Target, the HigA-family addiction module antidote protein from bacteria (possibly one domain of it): MAQLPPITPGELLSEEFLEPMGITPYRLAKEIGVPLTRIGAILKQGRSITADTDLRLCRFFGLSEGYWLRAQALHDLVVQRRQIADQLERIHPHQPATV

Starting nanobody, numbered sequentially along the chain: QVQLVESGGGLVQPGRSLRLSCAASGYTRKMPGTAWYRQAPGKQRELVASIFILGRAIYADSVKGRFTISRDNGKNTVYLQMNSLKPEDTAVYYCNVNFGEYWGQGTQVTVSS

Folding the sequences together gives this model.
Amino acid sequence: MAQLPPITPGELLSEEFLEPMGITPYRLAKEIGVPLTRIGAILKQGRSITADTDLRLCRFFGLSEGYWLRAQALHDLVVQRRQIADQLERIHPHQPATV
Amino acid sequence: QVQLVESGGGLVQPGRSLRLSCAASGYTRKMPGTAWYRQAPGKQRELVASIFILGRAIYADSVKGRFTISRDNGKNTVYLQMNSLKPEDTAVYYCNVNFGEYWGQGTQVTVSS
Repeated sequence: MAQLPPITPGELLSEEFLEPMGITPYRLAKEIGVPLTRIGAILKQGRSITADTDLRLCRFFGLSEGYWLRAQALHDLVVQRRQIADQLERIHPHQPATV
Repeated sequence: QVQLVESGGGLVQPGRSLRLSCAASGYTRKMPGTAWYRQAPGKQRELVASIFILGRAIYADSVKGRFTISRDNGKNTVYLQMNSLKPEDTAVYYCNVNFGEYWGQGTQVTVSS
């Protein structure tokens, strides 16, 4: 059985924040001062979280800076590792300088 | 100040089970991005399992079907039930929250005859 993908930043925003809190994308965009189209792209089109967006979302939701960037990094690393596992096996870790 | 304390590690024989706990103090939000990682000697730290607020869980292929991550939101505690342990599961196990913002000190799990 295929493994489930990790949560995307858009899914995280929708399922773990907006839906439980009853906050619409329109209200969110207004509250954090960004175009609604940016929120829509994140939620529906998988737009990457920028530092600007991370800071605004973290301020609004009371999260430590980097929360959304770290979530995005986890997602991207897990997905990419599944795709290139064999290639990674062929890369040998650099040993600390022996002298 | 957020502190994470892992417990439940130890030395066990292959085929046995352990249950790890990660208790958070000073942490007042129930946020997604809680996970268990492990690091075996000479290897890179790897994701073992992650759980999100609405119950979606993901697992490393090597532990799927044997390990279960769960959360008790009322106690700010996350668990890792590890069944059918193998020597390859030997590692220091770490929990984290908020996608790696806070980490515990780790608990040693050793699976050996």

All structures and effects below came from comparing computed models of the complex, and none was measured.

## Step 1: E101->A

The predicted affinity conferred by E101->A trailed that of the starting design by a wide margin. In CDR3, E101 had formed a hydrogen bond with target S64 and a salt bridge with target R70. Alanine can make neither, and the variant could not be placed reliably on the target. This suggested that the starting design depended on an acidic group near R70, and it remained the current lead.

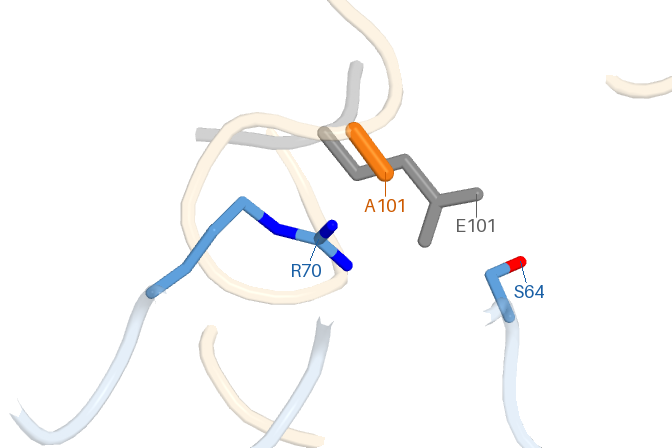
E101->A beside target S64 and R70, with the old side chain in gray, the new one in orange and target residues in blue. These views use one predicted model apiece and draw its polar contacts as dashes; some don't hold up in repeat predictions, and the text doesn't count them.

## Step 2: I58->Y

The I58->Y variant, set against the current lead, was a stronger predicted binder. In CDR2, I58 had rested against target L4 and P6, whereas tyrosine reached Q3, P5, P6 and V78. Aromatic rings stack well on proline, which probably suited this stretch of the target. Binder L47 also gained contact with target L74, while binder D61 lost its hydrogen bond to target Q3. Y58 was carried forward.

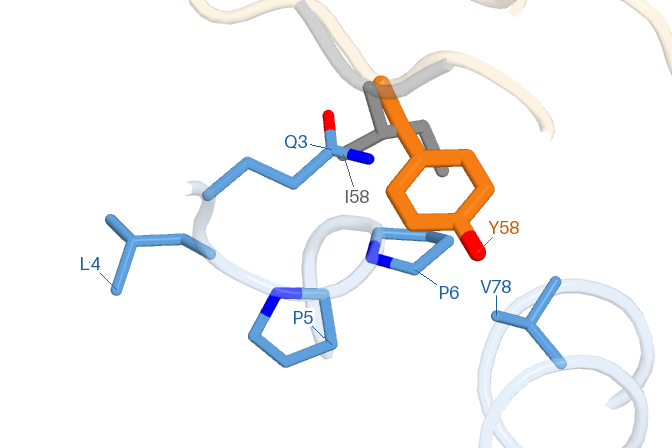
I58->Y with target Q3, L4, P5, P6 and V78.

## Step 3: P32->F, N98->Q, E101->R

With P32->F, N98->Q and E101->R, modelled binding deteriorated relative to the current lead. In CDR1, F32 added target F17 and L63 to the existing contact with Y67, and Q98 in CDR3 preserved the contacts of asparagine. R101, however, lost the hydrogen bond to target S64 and put a positive charge beside target R70. Repulsion was a plausible cause, although the three replacements were not separated. None was kept.

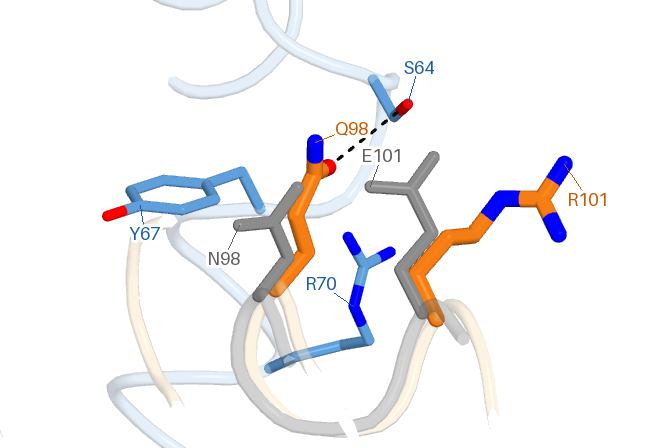
N98->Q and E101->R with target S64, Y67 and R70.

## Step 4: R29->G, Y58->I

Together, R29->G and Y58->I appeared to impair predicted binding. R29 in CDR1 had only grazed target F61 and G62, and glycine made no lasting contact. I58 held on to target P6 and V78 but gave up Q3 and P5, while contacts from binder L47 and R56 to target L74 and I7, respectively, also lapsed. Loss of the ring fitted step 2, though glycine may have contributed. The current lead stood.

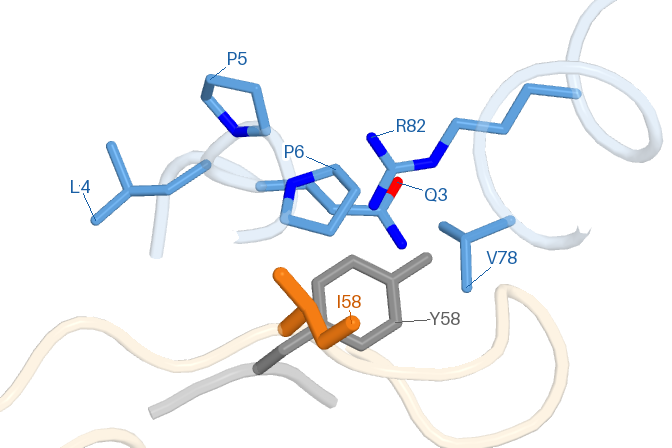
Y58->I with target Q3, L4, P5, P6, V78 and R82.

## Step 5: Y59->D

The computed affinity conferred by Y59->D trailed that of the current lead. Y59 in CDR2 had made a backbone hydrogen bond to target Q3. Aspartate still bonded to Q3 and lay against it, but binder Y58 and K64 lost their contacts with that residue, and binder R56 lost its bond to the backbone of target P6. A short, charged side chain here seemed to unsettle its neighbours, and Y59 stayed.

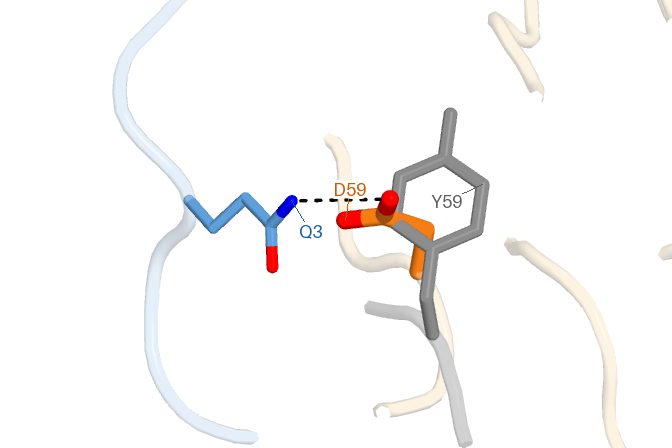
Y59->D with target Q3.

## Step 6: I53->V, N98->K, F99->Y

The variant with I53->V, N98->K and F99->Y was predicted to be a far weaker binder than the current lead. No dependable complex emerged, so only the old contacts offered clues. F99 in CDR3 had nestled among target I7, L12, Y67, R70, A71 and L74, a largely nonpolar site where a hydroxyl might fit poorly. K98 would bring positive charge near target R70, and V53 shortened a CDR2 side chain that had touched target E16. Any of these could have mattered, and all were dropped.

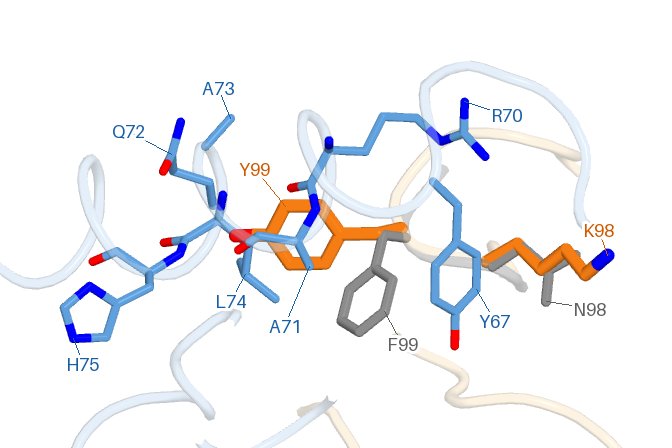
F99->Y and N98->K laid onto the earlier design's pose, with target residues including Y67, R70, A71 and L74.

## Step 7: E101->L

For E101->L, predicted binding deteriorated relative to the current lead. Leucine still leaned on target R70 but lost the salt bridge, along with the hydrogen bond to target S64. Binder N98 picked up a hydrogen bond to R70, while binder R56 lost one to the backbone of target P6. Nonpolar contact apparently could not stand in for the charge in this design, and E101 was retained.

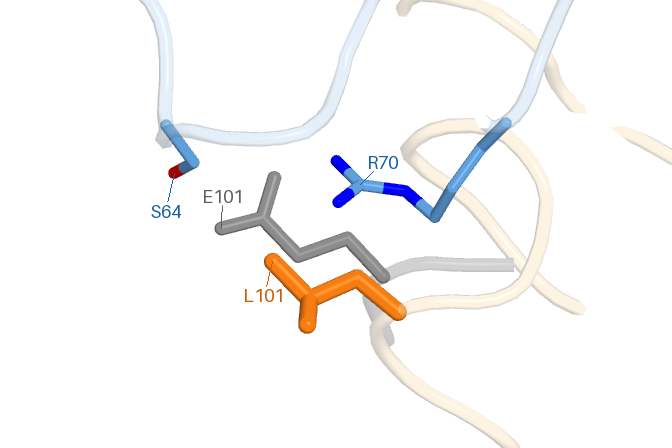
E101->L with target S64 and R70.

## Step 8: R56->Y

R56->Y appeared to impair modelled binding severely. From CDR2, R56 had lain along target L4 and I7, donated hydrogen bonds to the backbone of P5 and P6, and formed a salt bridge with E11. Tyrosine has neither the charge nor the multiple donors of arginine, which probably explained why the variant found no convincing position on the target. It was not kept.

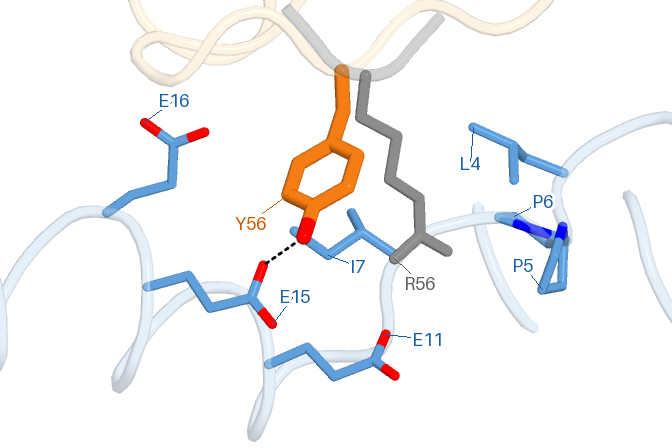
R56->Y with target L4, P5, P6, I7, E11, E15 and E16.

## Step 9: R56->S, N98->D

The predicted affinity conferred by R56->S with N98->D fell far below that of the current lead. Serine made no sustained contact with the target, whereas D98 kept the packing against target Y67 and the backbone hydrogen bond to R70. Binder L47 lost target L74, and binder E101 lost its bond to target S64. Given step 8, the missing arginine was the likelier cause. The pair was discarded.

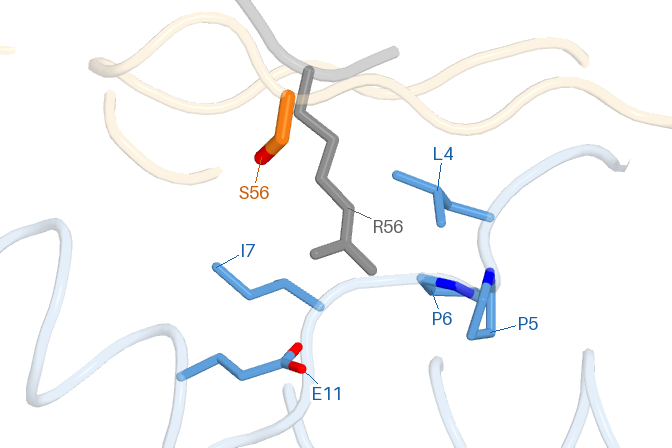
R56->S with target L4, P5, P6, I7 and E11.

## Step 10: Y58->N, G100->Q, E101->K

Set against the current lead, the variant with Y58->N, G100->Q and E101->K was a much weaker binder in the prediction. Its placement was too uncertain for new contacts to be read. It lacked the ring that had covered target P5 and P6, added bulk where G100 had skimmed target R70, and reversed the charge facing that arginine. The share of each replacement was unknown, and none was carried forward.

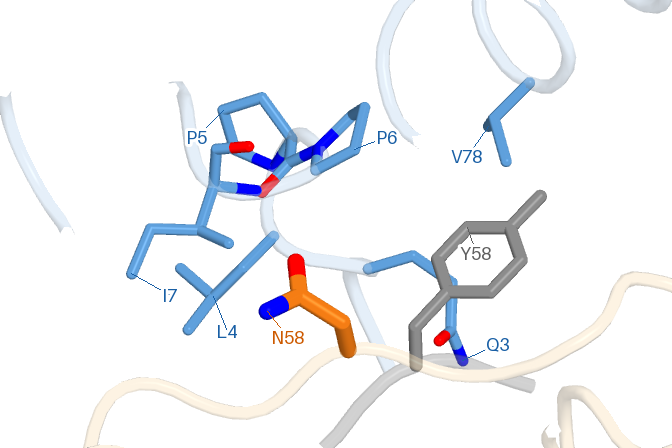
Y58->N with target Q3, L4, P5, P6, I7 and V78.

## Step 11: N98->D

With N98->D alone, computed binding improved relative to the current lead. Like asparagine, aspartate lay against target Y67 and made a backbone hydrogen bond to R70. Binder R29 gained target L63, binder L47 lost target L74, and binder E101 traded its hydrogen bond with target S64 for simple packing. These shifts did not clearly explain the gain, though extra negative charge near R70 may have helped. D98 was kept, and the result pointed to R56->S as the damaging replacement in step 9.

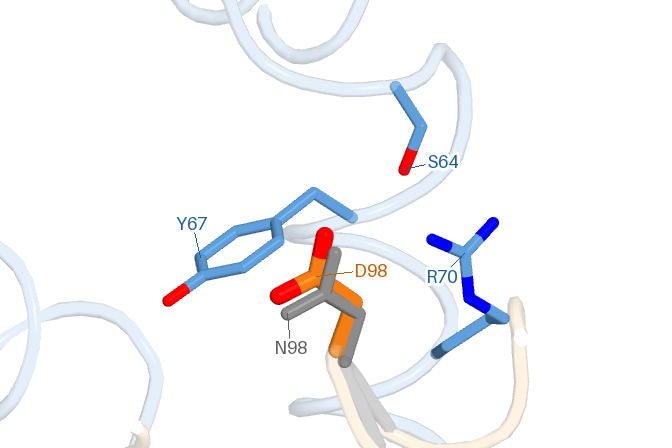
N98->D with target S64, Y67 and R70.

## Step 12: E101->A

On the current lead, E101->A appeared to have essentially no effect on predicted binding. Alanine gave up the salt bridge and only brushed target S64 and R70. Binder I53 gained target I7, while binder Y58 and F99 lost target P5 and L74, respectively. The same replacement had been very costly in step 1, before Y58 and D98 were present. One reading was that D98 now supplied the negative charge near R70, making the glutamate dispensable. With no gain, the current lead was unchanged.

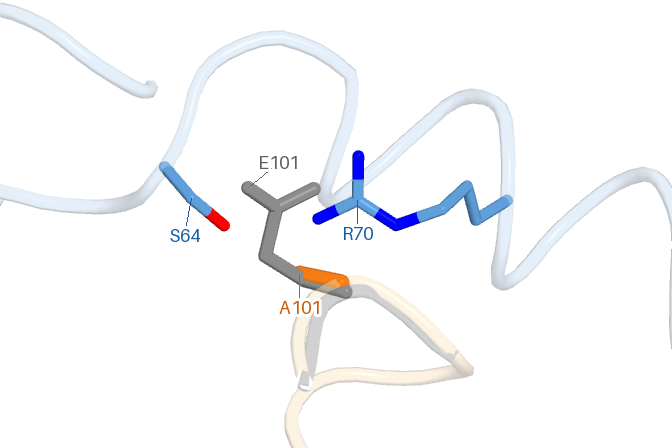
E101->A with target S64 and R70.

## Step 13: A57->T

The modelled affinity conferred by A57->T trailed that of the current lead. A57 in CDR2 had made only glancing contact with target Q3 and L4, and threonine just reached Q3. Further away, binder P32 lost target E16 and binder F52 lost target P6. A beta-branched residue may have nudged the loop, but the local contacts explained little. The variant was set aside.

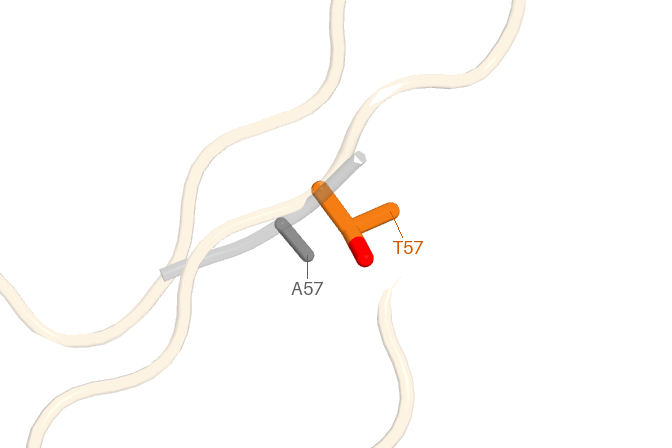
A57->T, with no target residue near enough to be drawn.

## Step 14: G33->T

The G33->T variant was a weaker predicted binder than the current lead. G33 in CDR1 had no consistent target contact, and threonine made only a faint one with target Y67, yet the whole binder shifted. Binder F52 exchanged target P6 for L12 and binder I53 gained target F17, while binder P32 and R56 lost their packing against target E16 and L4, respectively. The original seating probably left little room for a side chain here, and G33 stayed.

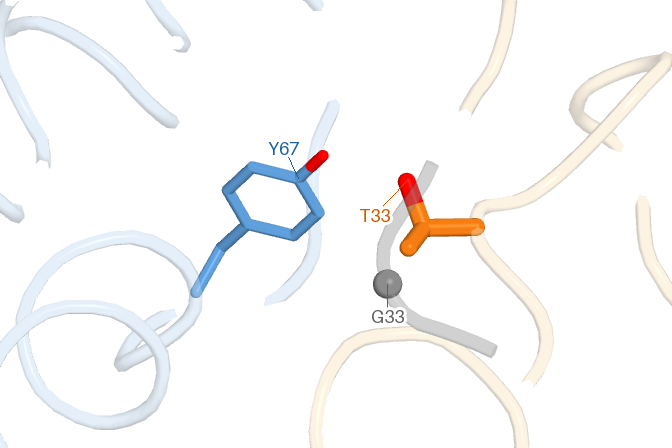
G33->T with target Y67.

## Step 15: I53->G, A57->T

For I53->G combined with A57->T, predicted binding improved relative to the current lead. I53 had pressed against target E15 and E16, whereas glycine made a backbone hydrogen bond to E16. T57 remained at the fringe of target Q3 and L4. Because A57->T alone had been unfavourable on the same lead, the gain most likely came from glycine, alone or in concert with threonine. Removing a nonpolar side chain may have let the backbone settle against the acidic helix. Both replacements were carried forward.

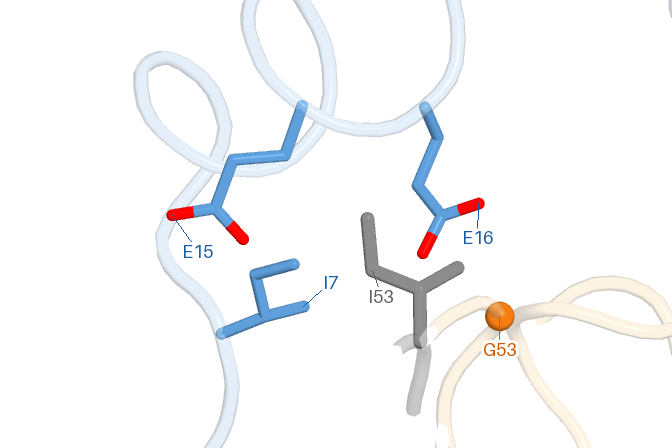
I53->G with target I7, E15 and E16.

## Step 16: L54->R, Y59->L, E101->A

Together, L54->R, Y59->L and E101->A appeared to improve computed binding. In CDR2, L54 had touched target E15 and made a backbone hydrogen bond to E16. Arginine kept the E15 contact, bonded to the backbone of E15 instead, and formed a salt bridge with target E19. L59 preserved the backbone bond to target Q3, although binder K64 lost contact there, and A101 again gave up the salt bridge to target R70. The new charge pair was an appealing explanation, but it was not isolated. All three entered the current lead.

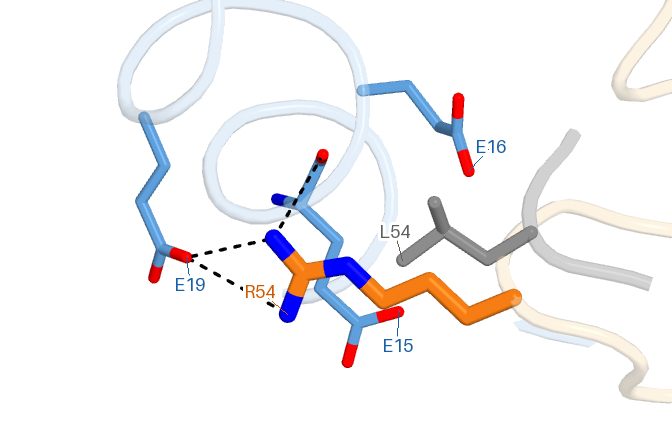
L54->R with target E15, E16 and E19.

## Step 17: R54->L, Y58->I

The expected affinity conferred by R54->L with Y58->I lagged far behind that of the current lead. Leucine lost the salt bridge to target E19. Y58 had by now added a hydrogen bond with target R82 to its packing against Q3, P5, P6 and V78, and isoleucine retained only P6 and V78. The salt bridge from binder framework residue D61 to R82 also disappeared. Both reversions plausibly contributed, and neither was kept.

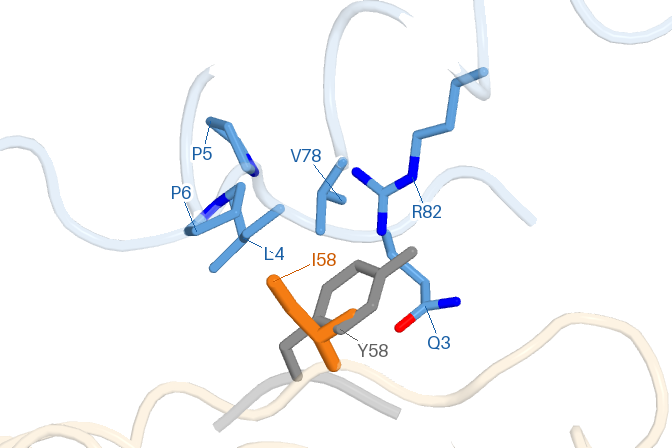
Y58->I with target Q3, L4, P5, P6, V78 and R82.

## Step 18: F52->L

The F52->L variant, set against the current lead, was modelled as a far weaker binder. Leucine at this CDR2 position touched the same target residues, P6, I7 and L74, but its neighbours changed. Binder G53 lost its bond to target E16, and binder R56 and Y58 both lost their hold on target P6. New interactions from binder R54 to target E16 and from R56 to target E15 evidently did not compensate. The larger, flat ring may have braced the loop, and F52 was retained.

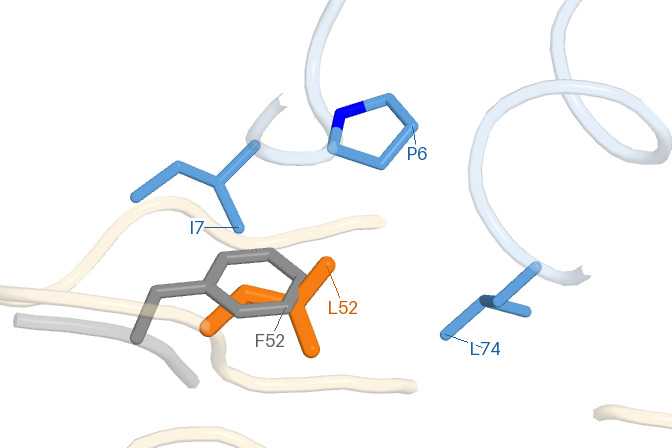
F52->L with target P6, I7 and L74.

## Step 19: R56->Y, T57->M, G100->D

With R56->Y, T57->M and G100->D, predicted binding deteriorated sharply relative to the current lead. No trustworthy arrangement of the complex was found. T57 had only skirted target Q3 and L4, as G100 had target R70, whereas R56 had gripped the target's N-terminal loop and E11. R56->Y alone had produced a similar result in step 8, so it could have sufficed here, leaving the other two effects unknown. None was kept.

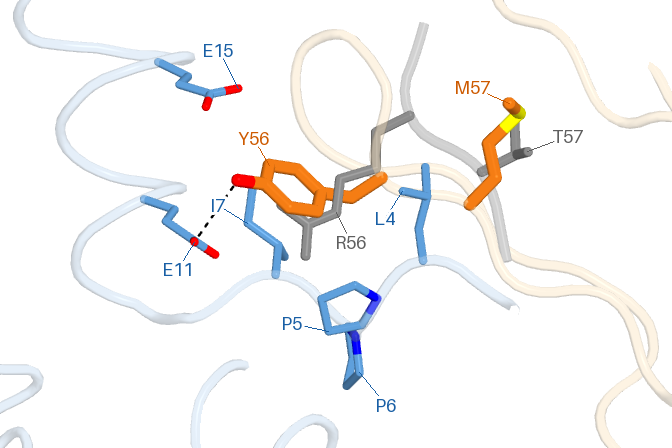
R56->Y and T57->M with target L4, P5, P6, I7, E11 and E15.

## Final design

The best design overall came from step 16. It carried I53->G, L54->R, A57->T, I58->Y, Y59->L, N98->D and E101->A, had a confidently modelled interface, and was predicted to bind far better than the starting nanobody.

Final sequence: QVQLVESGGGLVQPGRSLRLSCAASGYTRKMPGTAWYRQAPGKQRELVASIFGRGRTYLADSVKGRFTISRDNGKNTVYLQMNSLKPEDTAVYYCNVDFGAYWGQGTQVTVSS

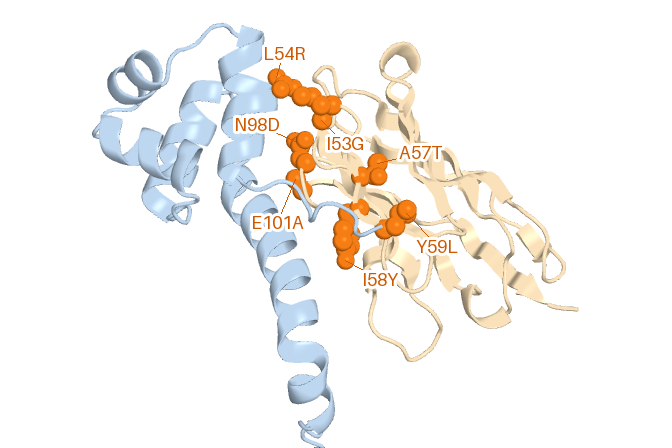
The whole final complex, with the target in pale blue, the binder in pale orange and side chains that differ from the start as orange spheres.

## What the predictions favoured

The predictions favoured an interface carried mainly by CDR2. Arginine at binder position 56 joined the backbone of target P5 and P6 to the charge of E11, tyrosine at 58 covered those prolines and reached target V78 and R82, and phenylalanine at 52 sat against target P6, I7 and L74. Facing the target's acidic E15, E16 and E19, the preferred combination was glycine at 53 and arginine at 54, although each arrived with other replacements.

In CDR3, F99 occupied the largely nonpolar site around target L12, Y67, A71 and L74, but was never varied alone. The models favoured an acidic residue near target R70, and with aspartate at binder position 98, position 101 could be alanine.

The changes to avoid, by these predictions, were removing binder R56, trading the rings at 52 or 58 for aliphatic side chains, and placing threonine at 33 or aspartate at 59. Threonine at 57 was also unfavourable on its own. Every variant that put a positive charge at 98 or 101, near target R70, fared worse, though each carried other replacements too.